# Mutating a minibinder against a Spirochaeta africana regulator

The target was a bacterial sensory transduction regulator from Spirochaeta africana.

Target sequence: MKERIRRVTLLFKELGYNIESEEYDEDAYTAGFHRAATPGGFIYIDRECRFLELAYTFLFSARLGAFLRAQMSILQDICYEFGCYYVVRTEGEDIIFTIHSKLYYAGLNYFSLKETLRDLTTAVQAVEEQVGILFDPDIEGSNYEGS

Starting binder: KKSRIERFLERVFKIGGKILDEYLENGTDEEVVEAYRELLKHFDRGTIDRILRKLLSEEQYKEVKRVIRERLR

The two are predicted to dock like this:
């Protein structure tokens, strides 16, 4: 685990990312990654998985469930286009939509990580463009421009 | 038994909470600005709002939102 984490974090740093908020225990390693002018995200290294997982998480009110359901075919097409997958979970009054990429350690290097991050970042930006207005409560008026 | 995605999401939310705890010790306006900027590195604005709503009291949330509007727009 420590060698795997070191290999992954060194590659992120070589690509110009900062690694922050590290959480490591016997089962897994999680950290935030960030680089200026691009969406950041999360690293997830599970001891029992043979792949590195990268993720970005969107949270919104469960009362927006109907709007999210209406968008799902578009969101899944975005994920498919960029080789990403997604998970949707309802937790209490929140709906959590997470975009994932994975990269097997056998194929992990500077170039494969670079391309995987490029695709994930592009998918995240496309999703933000599609539904970001729906999830931004700081917009004056409603959470949706056409409210 | 928690699934792998459930464990991952718990860790992500824990990171958000630790950022808030680390930066909001005294609740000063400067601490609020720093916490929000740290959260923006990893989360969109809507997600940050949900994190704040979940982890702060109603009174704290209103004050944090006021500071963010005044200092960060």
């Amino acid at each position: 685990m420590k060698e795997r984490i070191r290999r992954v974090t060194l590659l992120f740093k070589e690509l110009g990312y900062n690694i922050e908020s590290e959480e490591y225990d016997e089962d897994a390693y999680t950290a935030g990654f960030h680089r200026a002018a691009t969406p950041g995200g999360f690293i997830y290294i599970d001891r029992e998985c043979r792949f590195l997982e990268l993720a970005y998480t969107f949270l919104f009110s469960a009362r927006l469930g109907a709007f999210l359901r209406a968008q799902m075919s578009i969101l899944q097409d975005i994920c498919y286009e960029f080789g990403c997958y997604y998970v949707v979970r309802t937790e209490g009054e929140d709906i959590i939509f997470t975009i994932h990429s994975k990269l097997y350690y056998a194929g992990l290097n500077y170039f494969s990580l670079k391309e995987t991050l490029r695709d994930l970042t592009t998918a995240v930006q496309a999703v933000e463009e599609q539904v970001g207005i729906l999830f931004d409560p700081d917009i004056e008026g409603s959470n949706y421009e056409g409210s | 038994k928690k699934s792998r995605i459930e464990r991952f999401l718990e860790r992500v939310f824990k990171i958000g909470g630790k950022i808030l705890d680390e930066y909001l010790e005294n609740g000063t306006d400067e601490e609020v600005v720093e916490a929000y900027r740290e959260l923006l590195k990893h989360f969109d604005r809507g997600t940050i709002d949900r994190i704040l709503r979940k982890l702060l009291s109603e009174e704290q949330y209103k004050e944090v939102k006021r500071v963010i509007r005044e200092r960060l727009r």

All structures and binding effects described here were computed, and would need confirming by experiment.

## Trial 1: R7N + D44E

R7N + D44E left predicted affinity about the same, so the starting design stayed. In the binder's first helix, Asn7 gave up arginine's salt bridge to target Asp46. In the loop after the second helix, Glu44 traded packing on target Phe58 for Glu128 but kept the hydrogen bond from its backbone to target Tyr56.

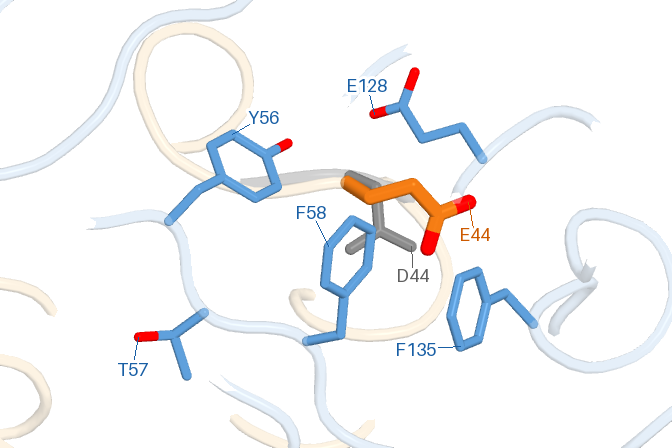
D44E near target Tyr56, Phe58 and Glu128, with the old side chain gray, the new one orange and target residues blue. Only one of the repeated predictions is pictured each time, with dashes for its possible hydrogen bonds; a bond that most other predictions lack is treated as absent in the text.

## Trial 2: F8V + R50K

Predicted affinity hardly moved with F8V + R50K, and neither was kept. The binder's Phe8, in the first helix, had lain against target Phe42, Tyr44, Ala55 and His100; valine reached only Tyr44. In the third helix, Lys50 preserved the salt bridge to target Asp94 but lost Ser61 and the Glu93 backbone. The contacts did not explain why these losses cost so little.

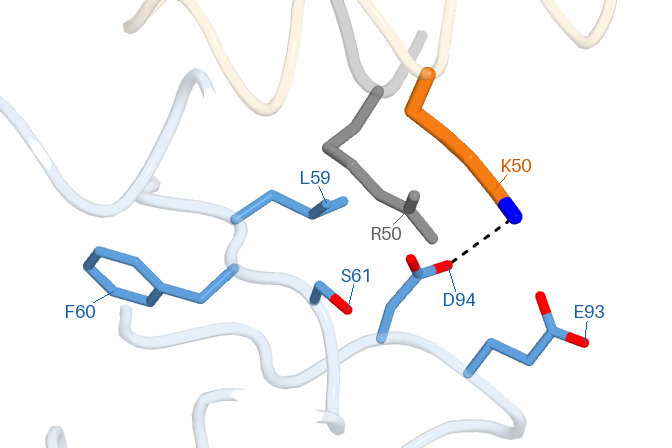
R50K beside target Leu59, Ser61, Glu93 and Asp94.

## Trial 3: I5E + L40R

I5E + L40R increased predicted affinity and became the best design so far. Binder Ile5, in the first helix, had packed against target Val87 and Arg89; glutamate kept Val87 and hydrogen-bonded to Thr98 and His100. In the second helix, Leu40 had lacked a steady partner, whereas arginine formed a salt bridge with target Glu128. Either new polar interaction could have supplied the gain.

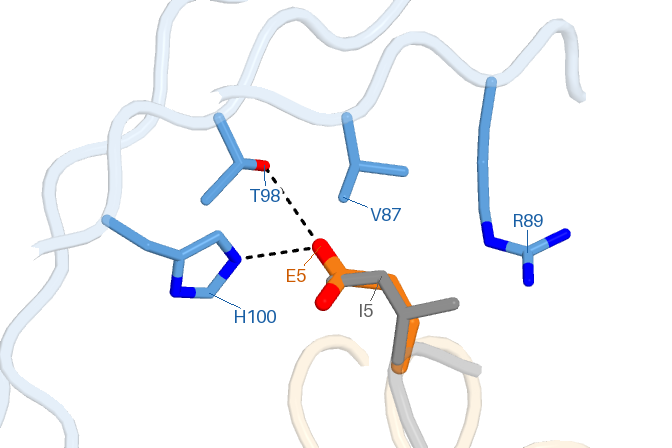
I5E among target Val87, Arg89, Thr98 and His100.

## Trial 4: D44G

D44G made no real difference to predicted affinity and was set aside. The binder's loop aspartate had rested on target Phe58 and hydrogen-bonded to the Leu59 backbone, while glycine only grazed Tyr56 and Ser147. The side chain seemed dispensable, although a new salt bridge from binder Lys41 to target Glu20 may have compensated.

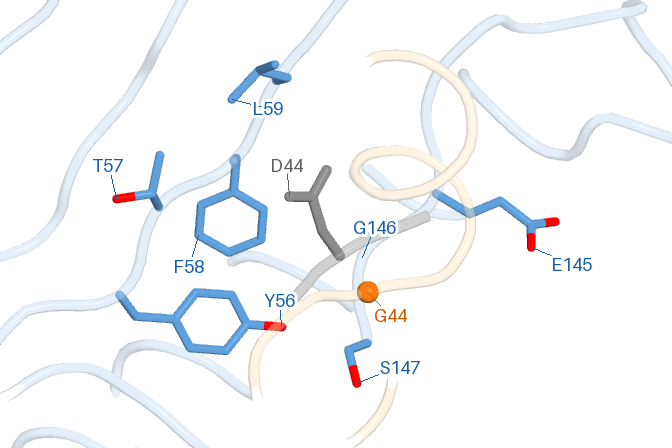
D44G near target Tyr56, Phe58, Leu59 and Ser147.

## Trial 5: F8M + I15V

With F8M + I15V, predicted affinity was essentially unchanged, and the pair was dropped. Both trimmed the first helix's contacts: Met8 held target Ala55 and His100 but lost Phe42 and Tyr44, and Val15 withdrew from target Thr30, Ala31 and Phe42. The binder shifted, bringing its Leu9 onto target Leu59 and its Arg7 to target Asp25, which perhaps offset the losses.

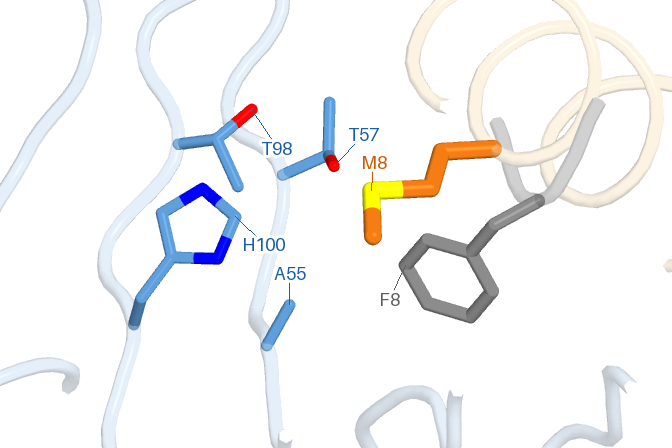
F8M near target Ala55, Thr57, Thr98 and His100, with the old binder laid onto the new pose.

## Trial 6: R40Y + L72Q

R40Y + L72Q gave about the same predicted affinity and was not retained. Binder Tyr40 lost the salt bridge to target Glu128, and position 72, near the C-terminus, had no stable contact as either residue. Binder Glu5 also lost its hydrogen bonds to target Thr98 and His100, so the interactions gained in trial 3 did not appear indispensable.

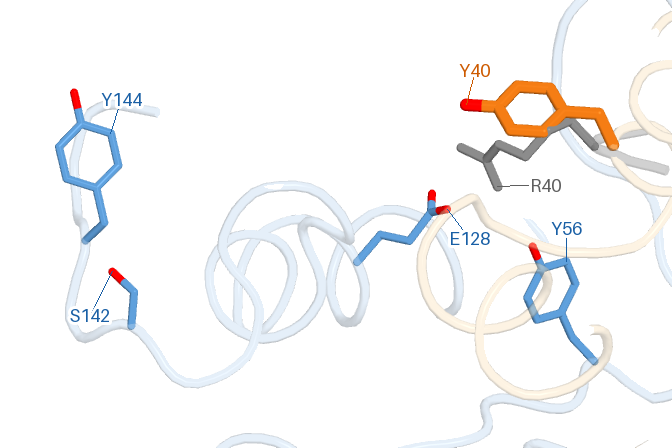
R40Y near target Tyr56 and Glu128.

## Trial 7: E38Y

Predicted affinity decreased with E38Y, which was discarded. Binder Glu38, in the second helix, had sat close to the like-charged target Glu20. Tyrosine removed that repulsion and hydrogen-bonded to Glu20 and Ser21, an apparent local improvement. However, binder His42 lost its bond to target Glu20 and binder Glu5 lost those to target Thr98 and His100, suggesting that the ring disturbed the wider fit.

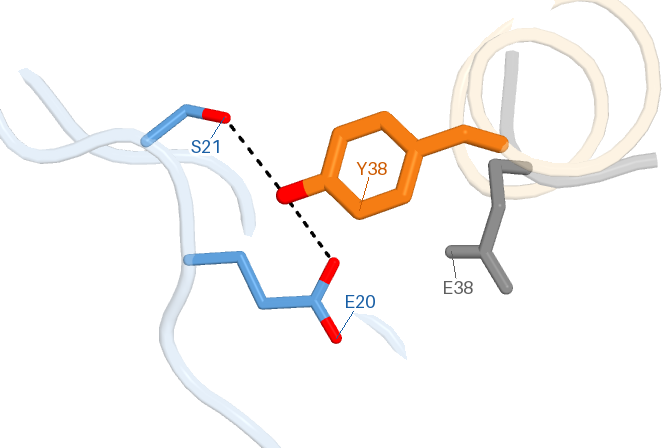
E38Y beside target Glu20 and Ser21.

## Trial 8: V12A + D44Y

V12A + D44Y lowered predicted affinity and went no further. Shortening binder Val12, in the first helix, removed its packing on target Phe42. Tyr44 in the binder's loop spread over target Tyr56, Phe58 and Glu128. Lost hydrophobic contact at position 12 or excess bulk at 44 could have been responsible.

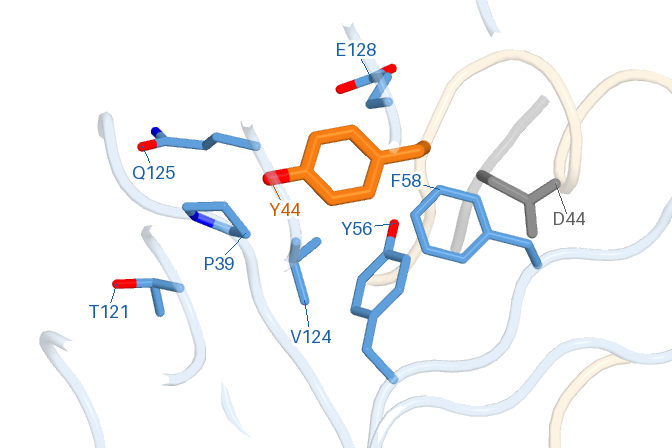
D44Y against target Tyr56, Phe58 and Glu128.

## Trial 9: I19F

I19F brought a decrease in predicted affinity and was rejected. Binder Ile19, in the first helix, had only skimmed target Ser21, and phenylalanine did little more at Glu20 and Ser21. The neighboring binder Lys18 lost its salt bridge to target Glu23. A large ring may have suited this polar edge poorly, though its own contacts explained little.

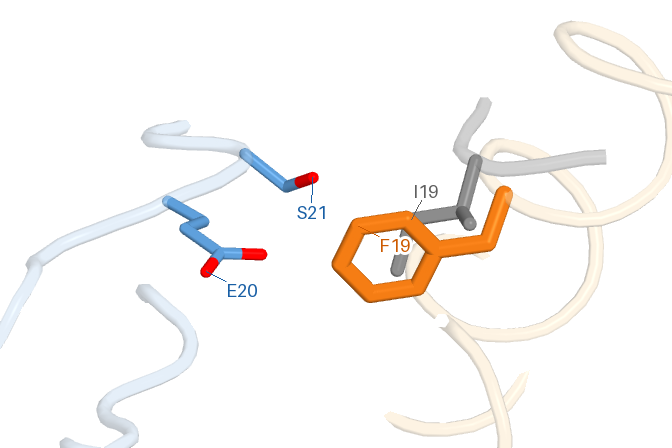
I19F near target Glu20 and Ser21.

## Trial 10: R45L + R69S

Predicted affinity held steady after R45L + R69S, leaving the best design so far in place. In the binder's third helix, Leu45 packed on target Phe135 as arginine had, so a nonpolar chain apparently sufficed. In the fourth helix, Ser69 gave up arginine's contact with target Asp138 at no evident cost.

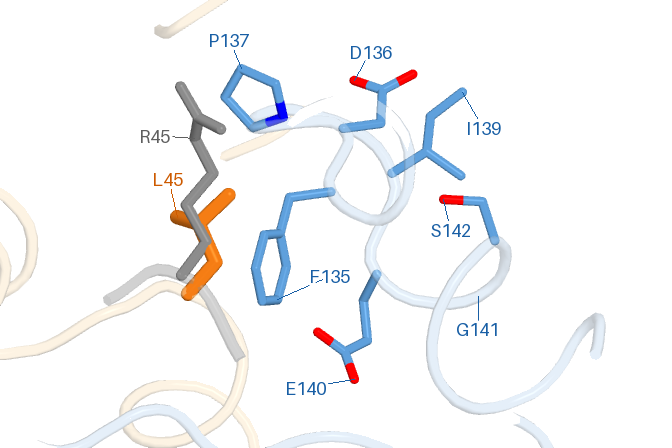
R45L beside target Phe135.

## Trial 11: R11M + K41M

R11M + K41M had little effect on predicted affinity and was not adopted. Met11, in the binder's first helix, replaced a salt bridge to target Asp25 with broader packing on Glu23, Tyr24, Ala28, Tyr29 and Thr30. Met41, in the second helix, still lay against target His34. Long uncharged side chains seemed able to stand in for both charged ones.

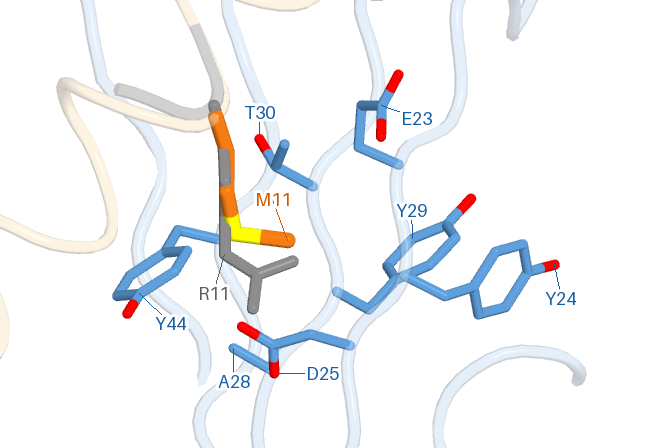
R11M near target Glu23, Asp25, Tyr29 and Thr30.

## Trial 12: H42R

H42R raised predicted affinity, making this the best design so far. In the binder's second helix, histidine had hydrogen-bonded to target Glu20 and the Phe33 backbone. Arginine turned the Glu20 interaction into a salt bridge and lay along target Gly32, Gly40, Gly41 and Phe42, while the backbone of binder Phe43 gained a bond to target Tyr56. A long cation probably suited this glycine-rich surface with an acid at its edge.

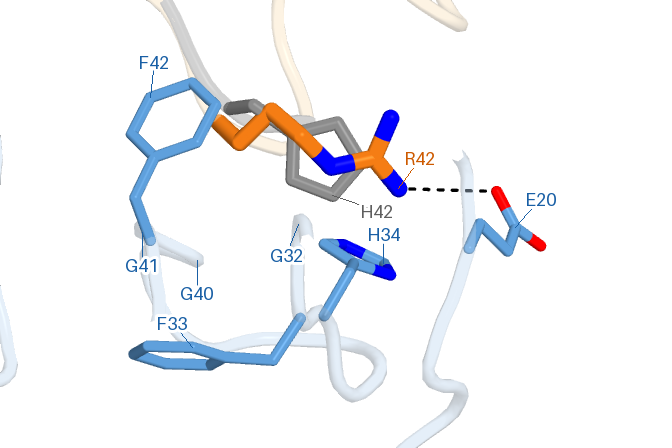
H42R with target Glu20, Gly32, Gly40, Gly41 and Phe42.

## Trial 13: E38F + R73N

Predicted affinity fell sharply with E38F + R73N, and both were discarded. Binder Phe38 packed on target Glu20, while the C-terminal Asn73 merely brushed target Glu140, where arginine had made no lasting contact. Binder Arg40 lost its salt bridge to target Glu128, and binder Phe43 its bond to target Tyr56. The earlier E38Y result made the ring the likelier cause, though R73N could have contributed.

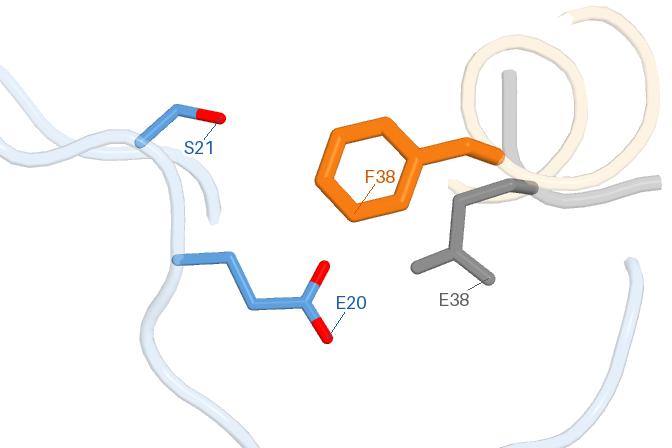
E38F beside target Glu20 and Ser21.

## Trial 14: L9A

L9A increased predicted affinity and was carried forward. Alanine, in the first helix, still touched target Ile96 as leucine had, but the binder settled into a different pose. Its Phe8 reached target Thr98 and its Arg7 paired with target Asp25, while its Arg4 left target Asp46 and Cys49. The smaller side chain plausibly let the helix seat better on the target's strands.

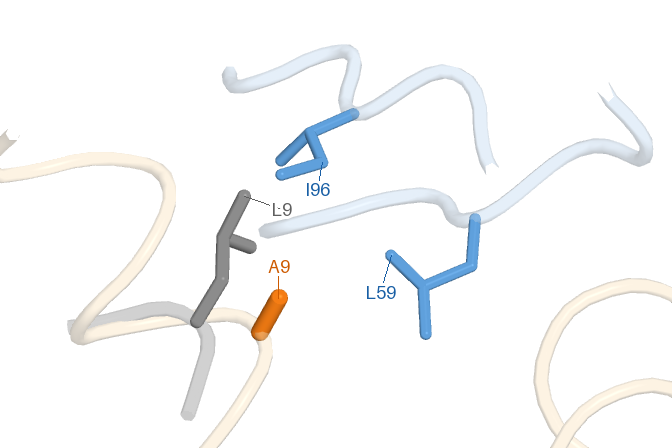
L9A near target Leu59 and Ile96, with the old binder laid onto the new pose.

## Trial 15: V12T + K65R

V12T + K65R left predicted affinity much as it was and was passed over. Binder Val12 now packed on target Phe42, Thr57 and Leu59; threonine, similar in size but more polar, kept only Leu59. In the fourth helix, Arg65 touched target Pro137 just as lysine had. The thinner packing carried no clear penalty.

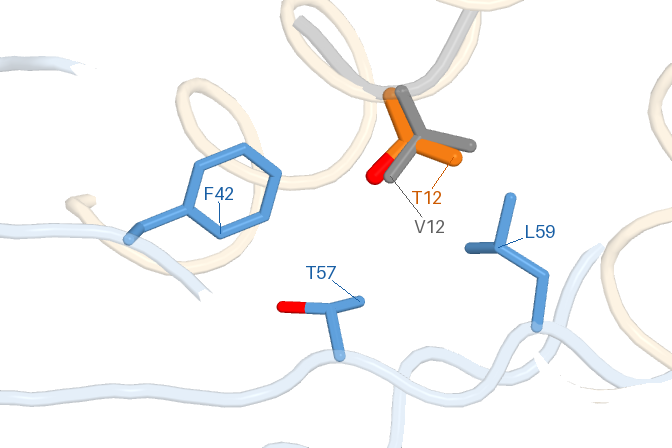
V12T near target Phe42, Thr57 and Leu59.

## Trial 16: R11K + R53E

Predicted affinity rose with R11K + R53E, which became the best design so far. Binder Lys11 reproduced arginine's contacts: hydrogen bonds to target Ser21 and Thr30, packing on Phe42 and a salt bridge to Glu23. In the third helix, Arg53 had no regular partner, whereas glutamate paired with target Arg63. That charge reversal was the more obvious explanation, but it was never tested alone.

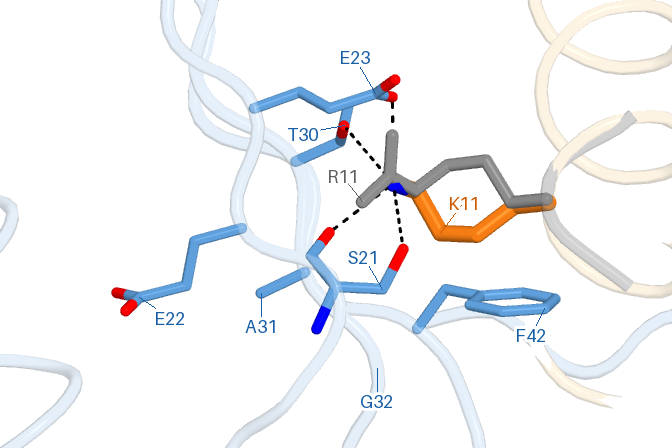
R11K among target Ser21, Glu23, Thr30 and Phe42.

## Trial 17: K11R + T47S

K11R + T47S caused a large decrease in predicted affinity and was abandoned. The pose shifted, and binder Arg11 left target Ser21 and Phe42 for Asp25 and Ala28. Ser47, in the third helix, kept threonine's packing and hydrogen bond with target Leu59. Arginine had fitted the Ser21 site before trial 16, so the decrease may have reflected the changed pose more than a simple dislike of arginine.

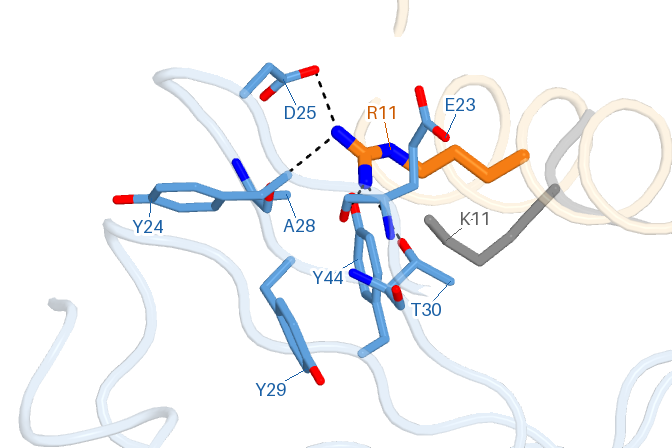
K11R near target Glu23, Asp25, Ala28 and Thr30, with the old binder laid onto the new pose.

## Trial 18: R4K + T47I

R4K + T47I reduced predicted affinity, so neither was kept. Lys4, early in the binder's first helix, preserved packing on target Tyr44 and the salt bridge to target Glu53. Binder Ile47, lacking a hydroxyl, lost the hydrogen bond to the target's Leu59 backbone and moved onto Tyr56 and Phe58. That lost bond seemed the more probable cause.

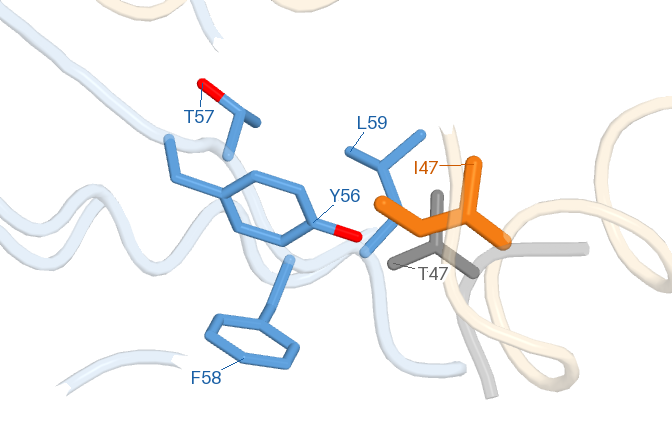
T47I beside target Tyr56, Phe58 and Leu59.

## Trial 19: K14L

Predicted affinity was about level after K14L, and the lysine stayed. In the binder's first helix, leucine gave up a salt bridge to target Glu23 and made only glancing contact with Ser21. That charge pair apparently added little, perhaps because binder Lys11 also served Glu23.

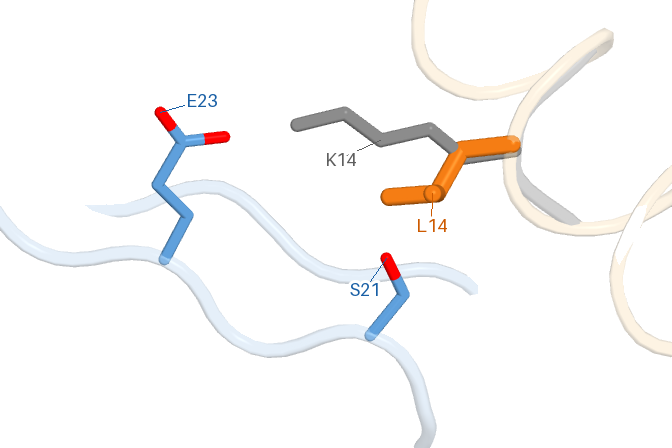
K14L near target Ser21 and Glu23.

## The final design

The best design overall came from trial 16 and carried I5E + L9A + R11K + L40R + H42R + R53E. Its interface was modelled with confidence, and its predicted affinity was far higher than at the start.

Final binder: KKSREERFAEKVFKIGGKILDEYLENGTDEEVVEAYRELRKRFDRGTIDRILEKLLSEEQYKEVKRVIRERLR

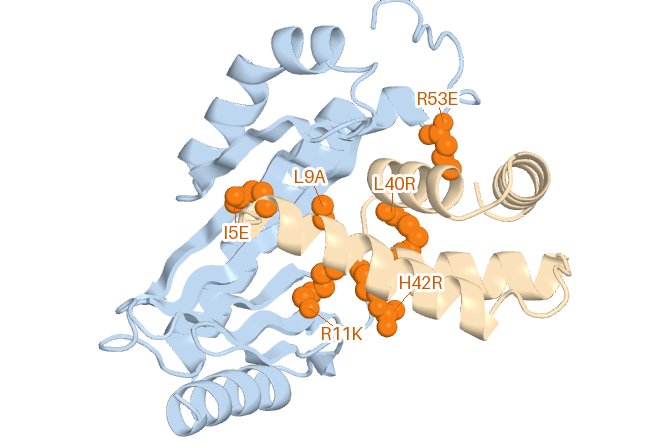
The final complex, with the target pale blue, the binder pale orange and side chains that differ from the start as orange spheres.

## What this target wants from a binder

The predictions favored a first helix lying closely on the target's strands, with a small residue at binder position 9 against target Ile96. Binder Phe8 and Val12 supplied hydrophobic packing around target Phe42, though moderate substitutions there were tolerated.

Around that core they favored complementary charges, most clearly binder Arg42 facing target Glu20. Support from paired mutations extended to binder Glu5 near target His100, Arg40 at target Glu128, Lys11 at target Ser21 and Glu23, and Glu53 opposite target Arg63. Binder Thr47, with its hydroxyl on the target's Leu59 backbone, also looked worth preserving.

They disfavored aromatic rings at binder positions 19 and 38, beside target Glu20 and Ser21. Less certainly, since each came with a second mutation, they argued against alanine at 12, tyrosine at 44, replacing Thr47, and restoring arginine at 11 in the final design.